# Editing a minibinder against a xylose isomerase-like TIM barrel

The target is a xylose isomerase-like TIM barrel domain-containing protein, a fold built from alternating strands and helices.

Target sequence: MSAVGIMQGRLSPARNGRLQSFPVETWRDEFFRAREAGLACLEWVYERQTESDNPLRTDDGLAETQRLAKETGVAVWSVCADYYMTNRLIQSDGKLDAGGVEHLVWLVGRVGALPARHIVLPFVDASSLATPREREGLASLLEAVMPAAEAAGVELHLETDVPPADVVRLMGRSDHPLVRITYDIGNSAALDRDPVEELTALRPWLGSVHVKDRAVGGGSVPLGRGAVDFPTCVRLIREAGFAGEWILQAAREDGVSEVALAIRNRRFVEEHLAAAAGRLI

The starting design is a 64-residue minibinder: MKRFSERVVRRYFRWKLVRKLGFSREEADRAVRGLDLEQIRALLEISDGLTPEELRALIEEAMR

The predicted pose of the binder on its target:
Amino acid sequence: MSAVGIMQGRLSPARNGRLQSFPVETWRDEFFRAREAGLACLEWVYERQTESDNPLRTDDGLAETQRLAKETGVAVWSVCADYYMTNRLIQSDGKLDAGGVEHLVWLVGRVGALPARHIVLPFVDASSLATPREREGLASLLEAVMPAAEAAGVELHLETDVPPADVVRLMGRSDHPLVRITYDIGNSAALDRDPVEELTALRPWLGSVHVKDRAVGGGSVPLGRGAVDFPTCVRLIREAGFAGEWILQAAREDGVSEVALAIRNRRFVEEHLAAAAGRLI
Amino acid sequence: MKRFSERVVRRYFRWKLVRKLGFSREEADRAVRGLDLEQIRALLEISDGLTPEELRALIEEAMR
Repeated sequence: MSAVGIMQGRLSPARNGRLQSFPVETWRDEFFRAREAGLACLEWVYERQTESDNPLRTDDGLAETQRLAKETGVAVWSVCADYYMTNRLIQSDGKLDAGGVEHLVWLVGRVGALPARHIVLPFVDASSLATPREREGLASLLEAVMPAAEAAGVELHLETDVPPADVVRLMGRSDHPLVRITYDIGNSAALDRDPVEELTALRPWLGSVHVKDRAVGGGSVPLGRGAVDFPTCVRLIREAGFAGEWILQAAREDGVSEVALAIRNRRFVEEHLAAAAGRLI
Repeated sequence: MKRFSERVVRRYFRWKLVRKLGFSREEADRAVRGLDLEQIRALLEISDGLTPEELRALIEEAMR
């Protein structure tokens, strides 16, 4: 059984030219396509733009999702909450958006009802915690949300662009053991981060991994064509004790079917995992 | 808590004892070391309905 999963939407044609979007027309098909591609799981996308069509909003939709997961053997272990990239939880002065927090508490409950193991909160790009005030607001956010996460049995995984020198300070604001980090290999490479320094700093909190490749300062490129040092990253992530699924979030390619691309990217990750395991024996 | 790894469950138990229930770091460390995973999960299941004193008593009994 593969240790590789995929971000929802990557087994469907791009919606409106977007790299990542909830696949309104094809989300059911993606279970069967993931099985065909030999993938273990889908990471679910929850975003504002397509919220009204997301099956996680309704009990019937949850039941259908559970049925498809059971039928195909393709699990849903995580939800990527892109919703909060446009609906910022922490305002520029560090204060919380009360409506956003209420929405997140509700969504955490839905994540638990799947059931899924964690929700990814992206604090990157437009939602970056760029300033000390915004970073101070994280503690208030976690105080507000973690009771719901505890009740739902859900970890919160933060995907951030905070420099490695500041990671310990950021993560220490809560010290809650259910608060962890999603490490996006490609996004870190795009920021020209040293993977040794960065993975060393975030190791105590490493909870999940997104796999993409990017040029320094650039957008997504095919795996192996960008700035990611995959042998080093895979080795260090394994040495940190990570045993979860590696979630493909890779570039799209014209002229390659989504399933064929997913198979190629799955094999790429599996080859690096096998090479890393051989080095440890 | 059944869905979390043993490492996470033990860290959560320690965290809860210290930060929510007023245990000393020494008491919490002793409890985490002295209990097996099934015992910790059972105690977590009922901990919200117990006073810290009641929970201490159950922990001591379980460790005997």

The site brings together a helical stretch (Glu150 to Ala152), strand residues Glu155 and Arg180, and loops carrying Pro115 to Arg117, Gly153, and His176 to Leu178. Below, residues numbered above 100 are the target's, and the rest are the binder's.

All structures and outcomes here are a model's predictions, plausible but never measured. Each trial edits the best design so far, called the template, and is compared with it.

## Trial 1: R3H, F4M, V8T, Y12F

Per the model, these edits appear to boost binding. The starting design has no dependable placement on the target, but this variant docks. In the binder's N-terminal loop, His3 rests against Pro115, and Met4 against Gly153 and Leu178. In the first helix, Thr8 hydrogen-bonds to Glu155, and Phe12 nestles among Glu150, His176, Pro177 and Leu178.

Threonine is about valine's size but adds a hydroxyl for the carboxylate, while phenylalanine drops a hydroxyl that may be awkward to bury. No edit can be credited alone, and all four carry forward.

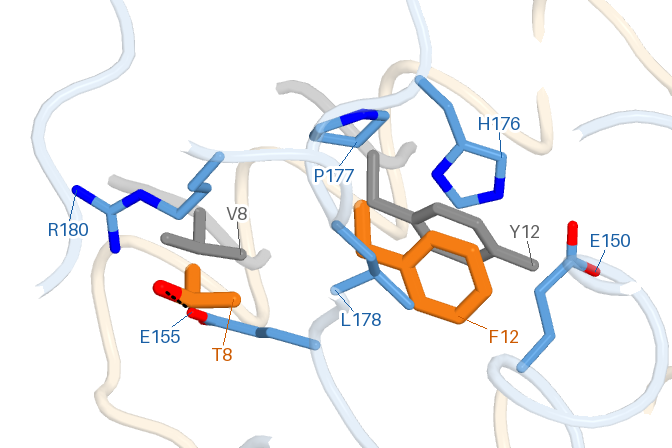
Y12F and V8T near Glu150, Glu155, Pro177 and Leu178, with old side chains gray, new ones orange and target residues blue. In every panel, a dashed line is a polar contact in that particular model; the description keeps to bonds found in a majority of the models.

## Trial 2: R7E, T8Y, F12R, R19K

Against the template, the predicted advantage goes heavily to the template. The variant has no reliable pose. Glu7 could in principle relieve the repulsion between Arg7 and Arg180, and Lys19 keeps the charge Arg19 uses to pair with Asp175. The likelier problems are a bulky tyrosine in Thr8's place and a charge on Phe12's largely nonpolar patch.

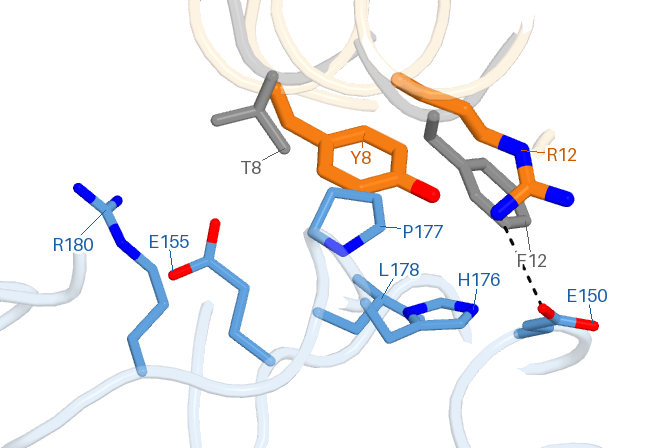
F12R and T8Y, with Glu150, Glu155, Pro177 and Leu178.

## Trial 3: T8I, R11H, R19N, K20G

Under this variant, interaction with the target is expected to be strongly disfavoured. The model cannot place it with confidence. Isoleucine is branched like threonine but cannot hydrogen-bond to Glu155. The edits also shorten Arg11, which lies against Pro177, and remove the Arg19 salt bridge. Lys20 has no lasting contact, though glycine there could loosen the helix.

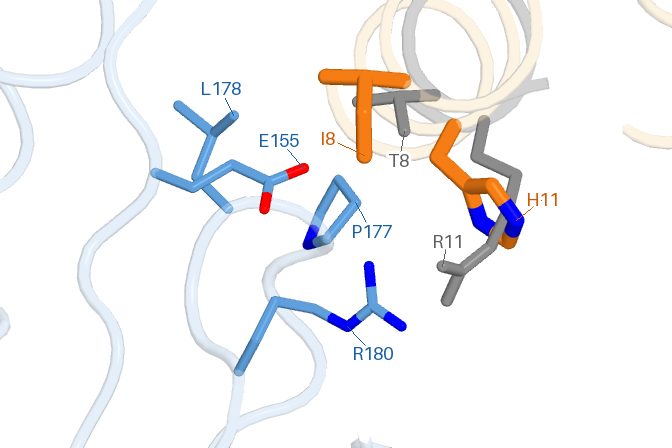
T8I and R11H, with Glu155, Pro177 and Leu178.

## Trial 4: M1I, M4F

This pair compromises predicted affinity for the target. The docking becomes uncertain. In the template, Met1 lies against Glu150 and Gly153, and Met4 against Gly153 and Leu178. The replacements are still hydrophobic, so shape may be the issue: flexible methionine can follow the backbone exposed at a glycine more easily than a branched chain or rigid ring.

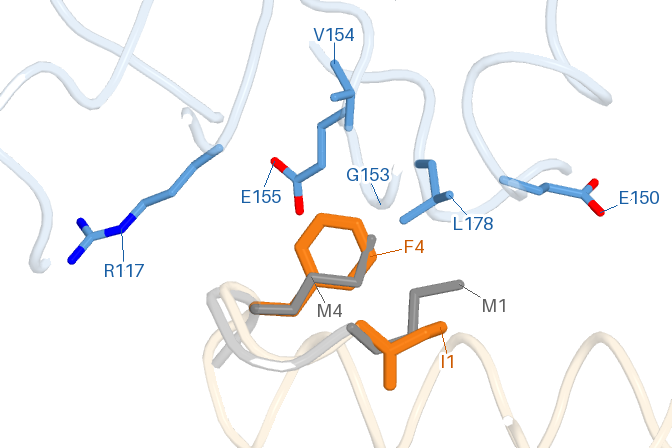
M4F and M1I around Glu150, Gly153 and Leu178.

## Trial 5: R7M, F12Q

According to the model, these edits appear to compromise binding severely. No clear pose survives. Met7 removes the positive charge near Arg180, which ought to be harmless electrostatically. That points to Gln12, a polar amide replacing the ring against Pro177 and Leu178, although the two edits are not tested separately.

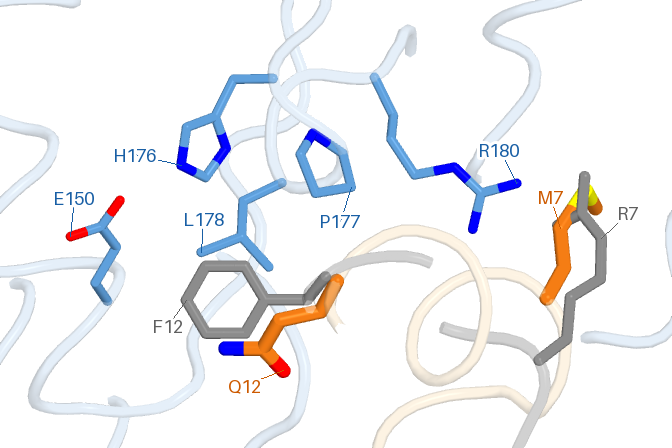
F12Q and R7M, with His176, Pro177, Leu178 and Arg180.

## Trial 6: H3E, M4H, T8F, F12H

Variant versus template on modelled binding: a large advantage to the template. All four contacts from trial 1 are altered, and the binder no longer settles. Glu3 brings a charge to Pro115, His4 replaces a flexible nonpolar chain, and Phe8 offers Glu155 no hydroxyl. His12 keeps a ring, but a smaller, more polar one.

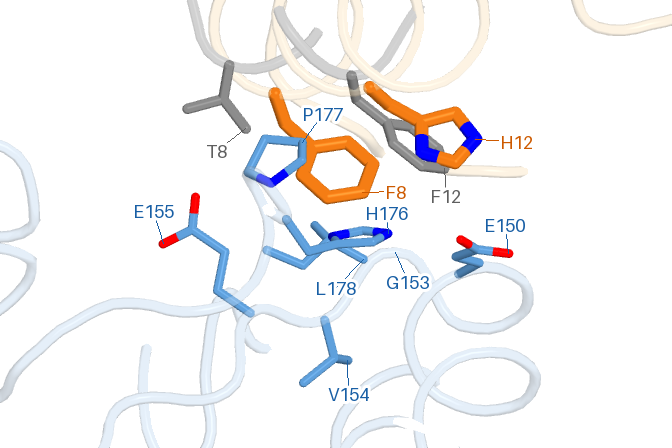
F12H and T8F, with Glu155, His176, Pro177 and Leu178.

## Trial 7: R7D, R11Y, F12Y, R19M

With these edits, the predicted interaction is sharply disfavoured. The placement is again unreliable. Tyr12 restores the starting residue, whose hydroxyl may fit poorly between Glu150 and the His176 loop. However, Tyr11 also changes the contact with Pro177, Asp7 is a poor helix former, and Met19 cannot pair with Asp175, so the cause stays open.

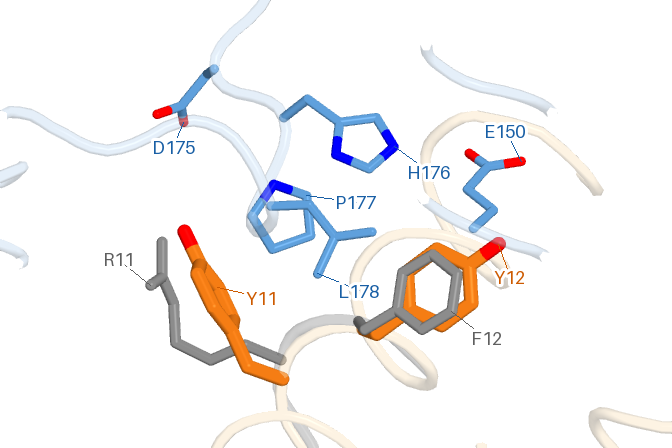
F12Y and R11Y beside Glu150, Asp175, Pro177 and Leu178.

## Trial 8: H3E, M4F, R11F, K20H

This set greatly compromises computed affinity. No trustworthy pose emerges, even with Thr8 and Phe12 intact, so those two are apparently not sufficient. Glu3 and Phe4 may disturb the loop's fit against Pro115 and Gly153. Phe11 could in principle stack on Pro177, and His20 replaces a lysine with no regular partner.

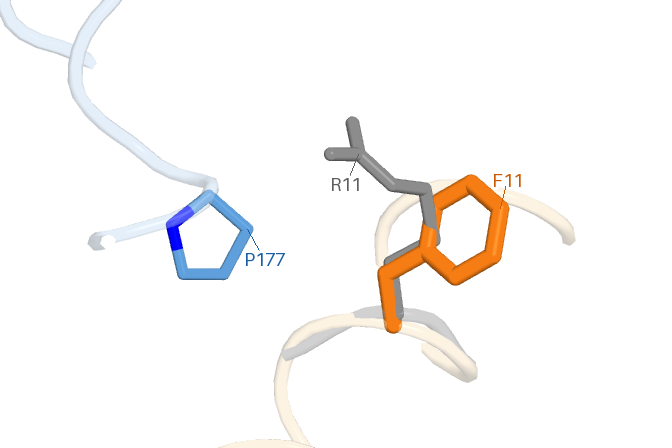
R11F beside Pro177, with the variant laid onto the earlier design's pose.

## Trial 9: R7N, R11Y, R19E, K20P

Per the model, these edits appear to weaken binding drastically. The binder loses its defined position. Asn7 drops the charge near Arg180 and Tyr11 alters the Pro177 contact. Glu19 turns an attraction to Asp175 into a likely repulsion, while Pro20, lacking a backbone NH, may break the helix.

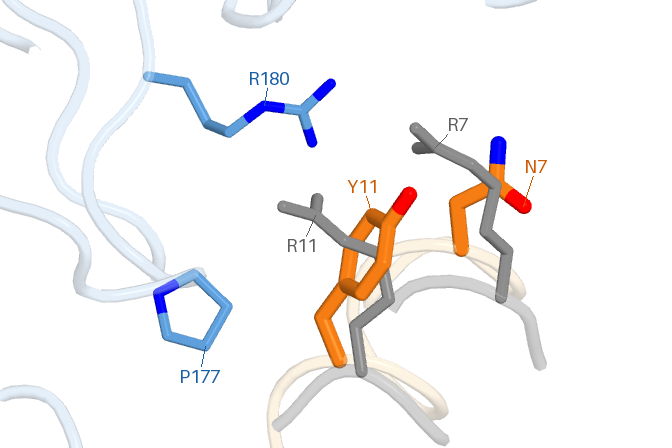
R11Y and R7N, with Pro177 and Arg180.

## Trial 10: S5T, V9A

Set against the template, the variant takes a large predicted advantage. Neither old residue holds a consistent contact. Thr5, in the loop, now leans on Arg117, while Ala9 still has no partner. His3 gains a hydrogen bond from its backbone to Arg117, another to the Ala152 backbone, and contact with Gly153. Met4 lets go of Leu178.

Threonine's extra methyl may help seat the loop, and alanine favours a helix more than valine does. Either could be responsible, and both join the template.

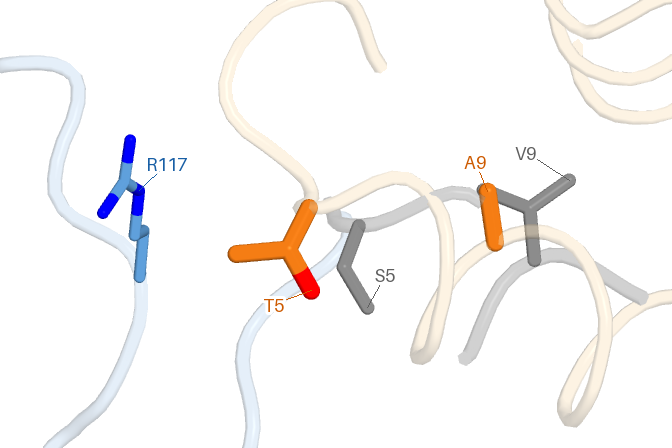
S5T and V9A, with Arg117.

## Trial 11: M4A, K20Q

Under this variant, interaction is predicted to be heavily disfavoured. Ala4 still meets Gly153, and Gln20 gives up only a glancing contact with Glu150. The bigger change is at unedited His3, which loses its hydrogen bonds to Arg117 and the backbones of Ala152 and Gly153. Met4 may therefore help hold its neighbour in position, though K20Q cannot be excluded.

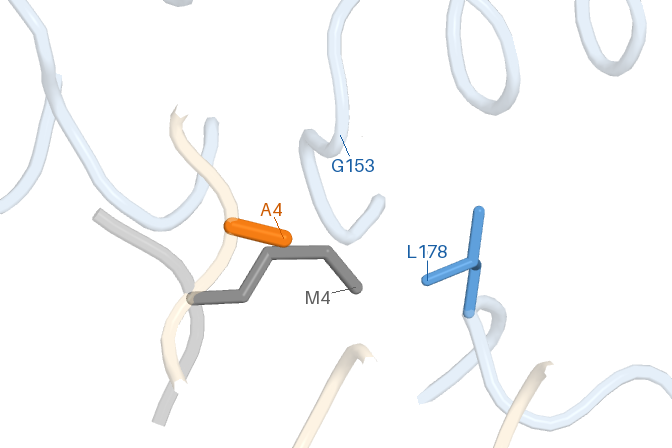
M4A, with Gly153 and Leu178.

## Trial 12: M1I, R11I, F12L, K20R

These edits deeply compromise modelled affinity. Ile1 only brushes the stretch from Glu150 to Gly153, whereas Met1 sits against Gly153. Ile11 keeps the Pro177 contact and sheds Arg11's charge near Arg180. Leu12 retains Glu150 and Leu178 but misses His176 and Pro177, and His3 again loses its hydrogen bonds.

Arg20 and Lys16 form salt bridges with Glu150, and Trp15 bonds to the Asp175 backbone, though Asp48 also comes unfavourably close to Glu150. The new pairings apparently cannot replace the ring's coverage and the loop's anchoring.

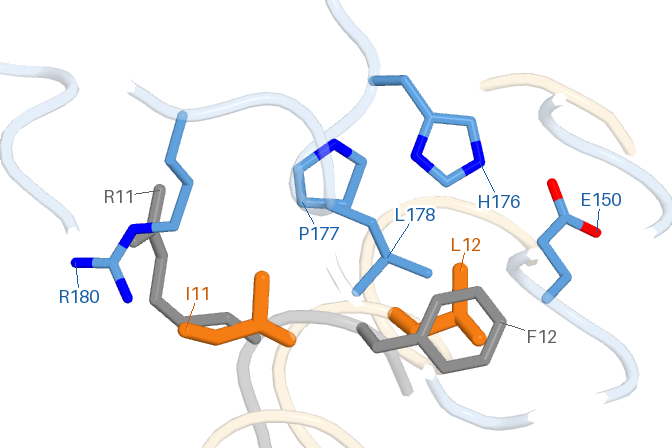
F12L and R11I, with Glu150, His176, Pro177, Leu178 and Arg180.

## Trial 13: R7N, T8L, F12M, W15R

In the model, these edits appear to undermine binding badly. No convincing pose remains. The template's Trp15 covers Glu150 and Asp175 to Pro177 and hydrogen-bonds to Asp175. Arginine might suit those acids but lacks the broad indole face. Met12 removes the neighbouring ring and Leu8 the hydroxyl for Glu155, probably outweighing any relief Asn7 brings near Arg180.

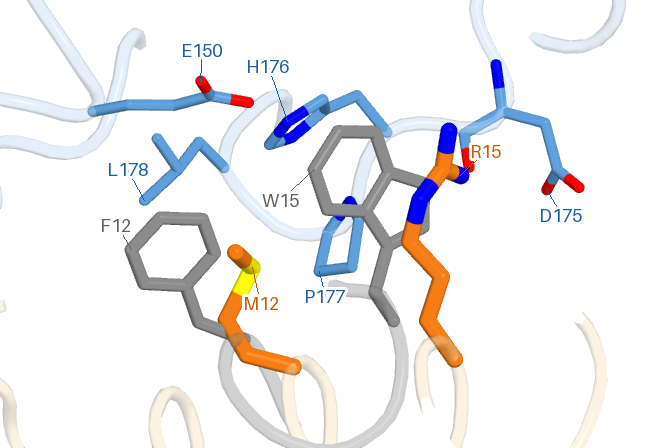
W15R and F12M, with Glu150, Asp175, His176 and Pro177.

## Trial 14: M4R, T8L, F12H, R19Q

Comparing computed binding, the template comes out far ahead. The variant's position is unresolved. Arg4 puts a charge where methionine touches Gly153, and His12 makes the central ring more polar. Meanwhile Leu8 cannot bond to Glu155, and Gln19 cannot form a salt bridge with Asp175. Any of these could contribute.

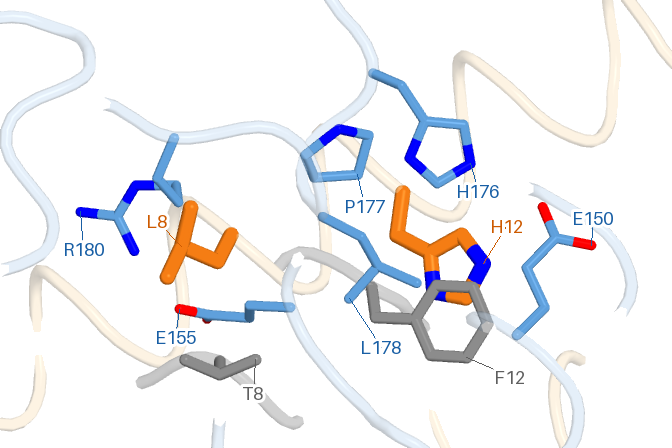
F12H and T8L, with Glu155, His176, Pro177 and Leu178.

## Trial 15: H3A, M4Y, W15Y, K20I

With this variant, interaction is expected to be greatly disfavoured. It fails to dock reliably. Ala3 lacks the imidazole that fits against Pro115 and Ala116 and bonds to the Ala152 and Gly153 backbones. Tyr4 brings another ring to Gly153, Tyr15 offers less surface than tryptophan, and Ile20 replaces a lysine that only grazes Glu150.

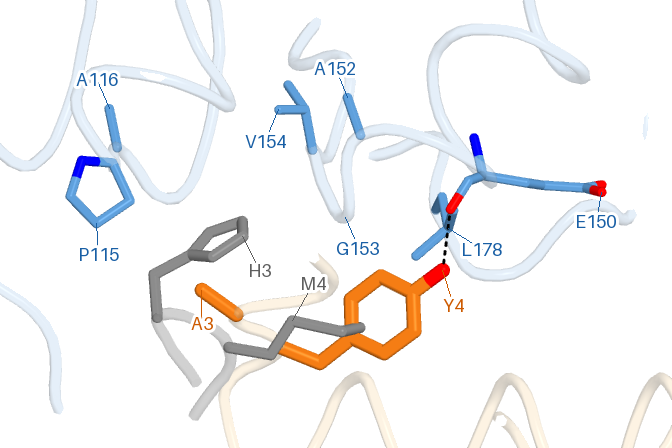
H3A and M4Y, with Pro115, Ala116, Ala152 and Gly153.

## Trial 16: K2G, R19M, L21Y, R25K

These edits boost predicted affinity for the target. None of the new residues makes a lasting contact, whether in the loop (Gly2), first helix (Met19, Tyr21) or second helix (Lys25). Arg19's salt bridge to Asp175 disappears, so it is dispensable here, and Met1 gains contact with Ala152.

The contacts don't really explain the gain, though glycine might let the N-terminus settle more closely. All four edits carry forward.

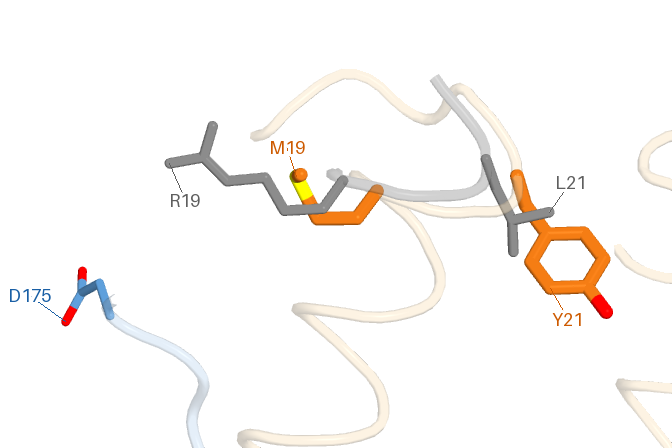
R19M and L21Y, with Asp175.

## Trial 17: T5Q, T8Q, F12R, W15N

Per the model, these edits appear to compromise binding severely. The pose becomes indeterminate. Longer glutamines replace the compact threonines at Arg117 and Glu155. Arg12 and Asn15 strip both aromatic faces from Glu150, His176 and Pro177, and hydrogen-bonding capacity alone seems a poor substitute for that fit.

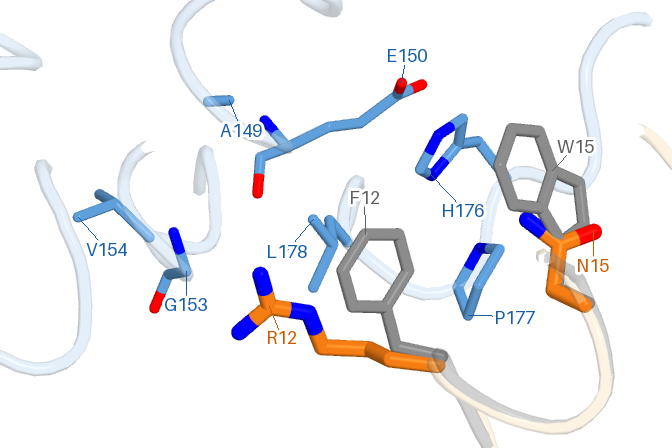
F12R and W15N near Glu150, His176, Pro177 and Leu178, with the variant laid onto the earlier design's pose.

## The final design

The best design comes from trial 16 and combines K2G, R3H, F4M, S5T, V8T, V9A, Y12F, R19M, L21Y and R25K. It is predicted to bind far better than the start, with a confidently modelled interface.

Final sequence: MGHMTERTARRFFRWKLVMKYGFSKEEADRAVRGLDLEQIRALLEISDGLTPEELRALIEEAMR

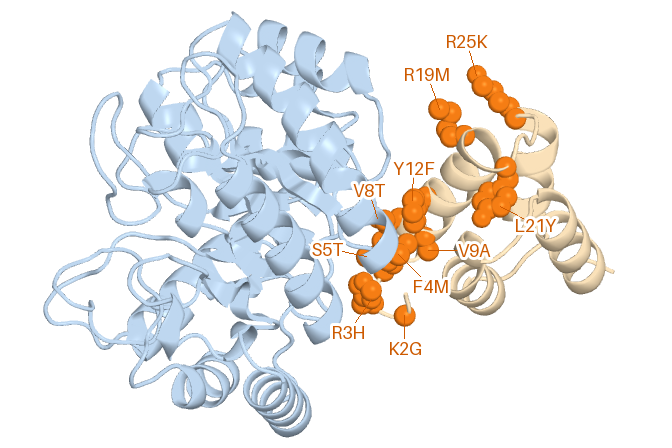
The final complex, with the target pale blue, the binder pale orange and side chains that differ from the start as orange spheres.

## What this target wants from a binder

The predictions favour a closely fitted N-terminal loop followed by an aromatic helix face. Every trial changes several residues, so preferences at single positions are inferences.

In the loop, they favour His3 hydrogen-bonding to Arg117, Ala152 and Gly153, flexible methionines at positions 1 and 4 against Gly153, and compact Thr5 against Arg117. On the helix, they favour a small hydroxyl-bearing residue, Thr8, for Glu155. Phe12 and Trp15 supply broad rings over Glu150, His176 and Pro177, with Phe12 also reaching Leu178.

They disfavour variants that make position 12 polar or non-aromatic, put a larger side chain at 8, shrink Trp15, or swap Met4 for a ring, a charge or alanine. Peripheral salt bridges look less valuable than the loop's hydrogen bonds. Arg7 still sits near the like-charged Arg180, but it is only ever replaced alongside other interface residues, so whether changing it would help remains unknown.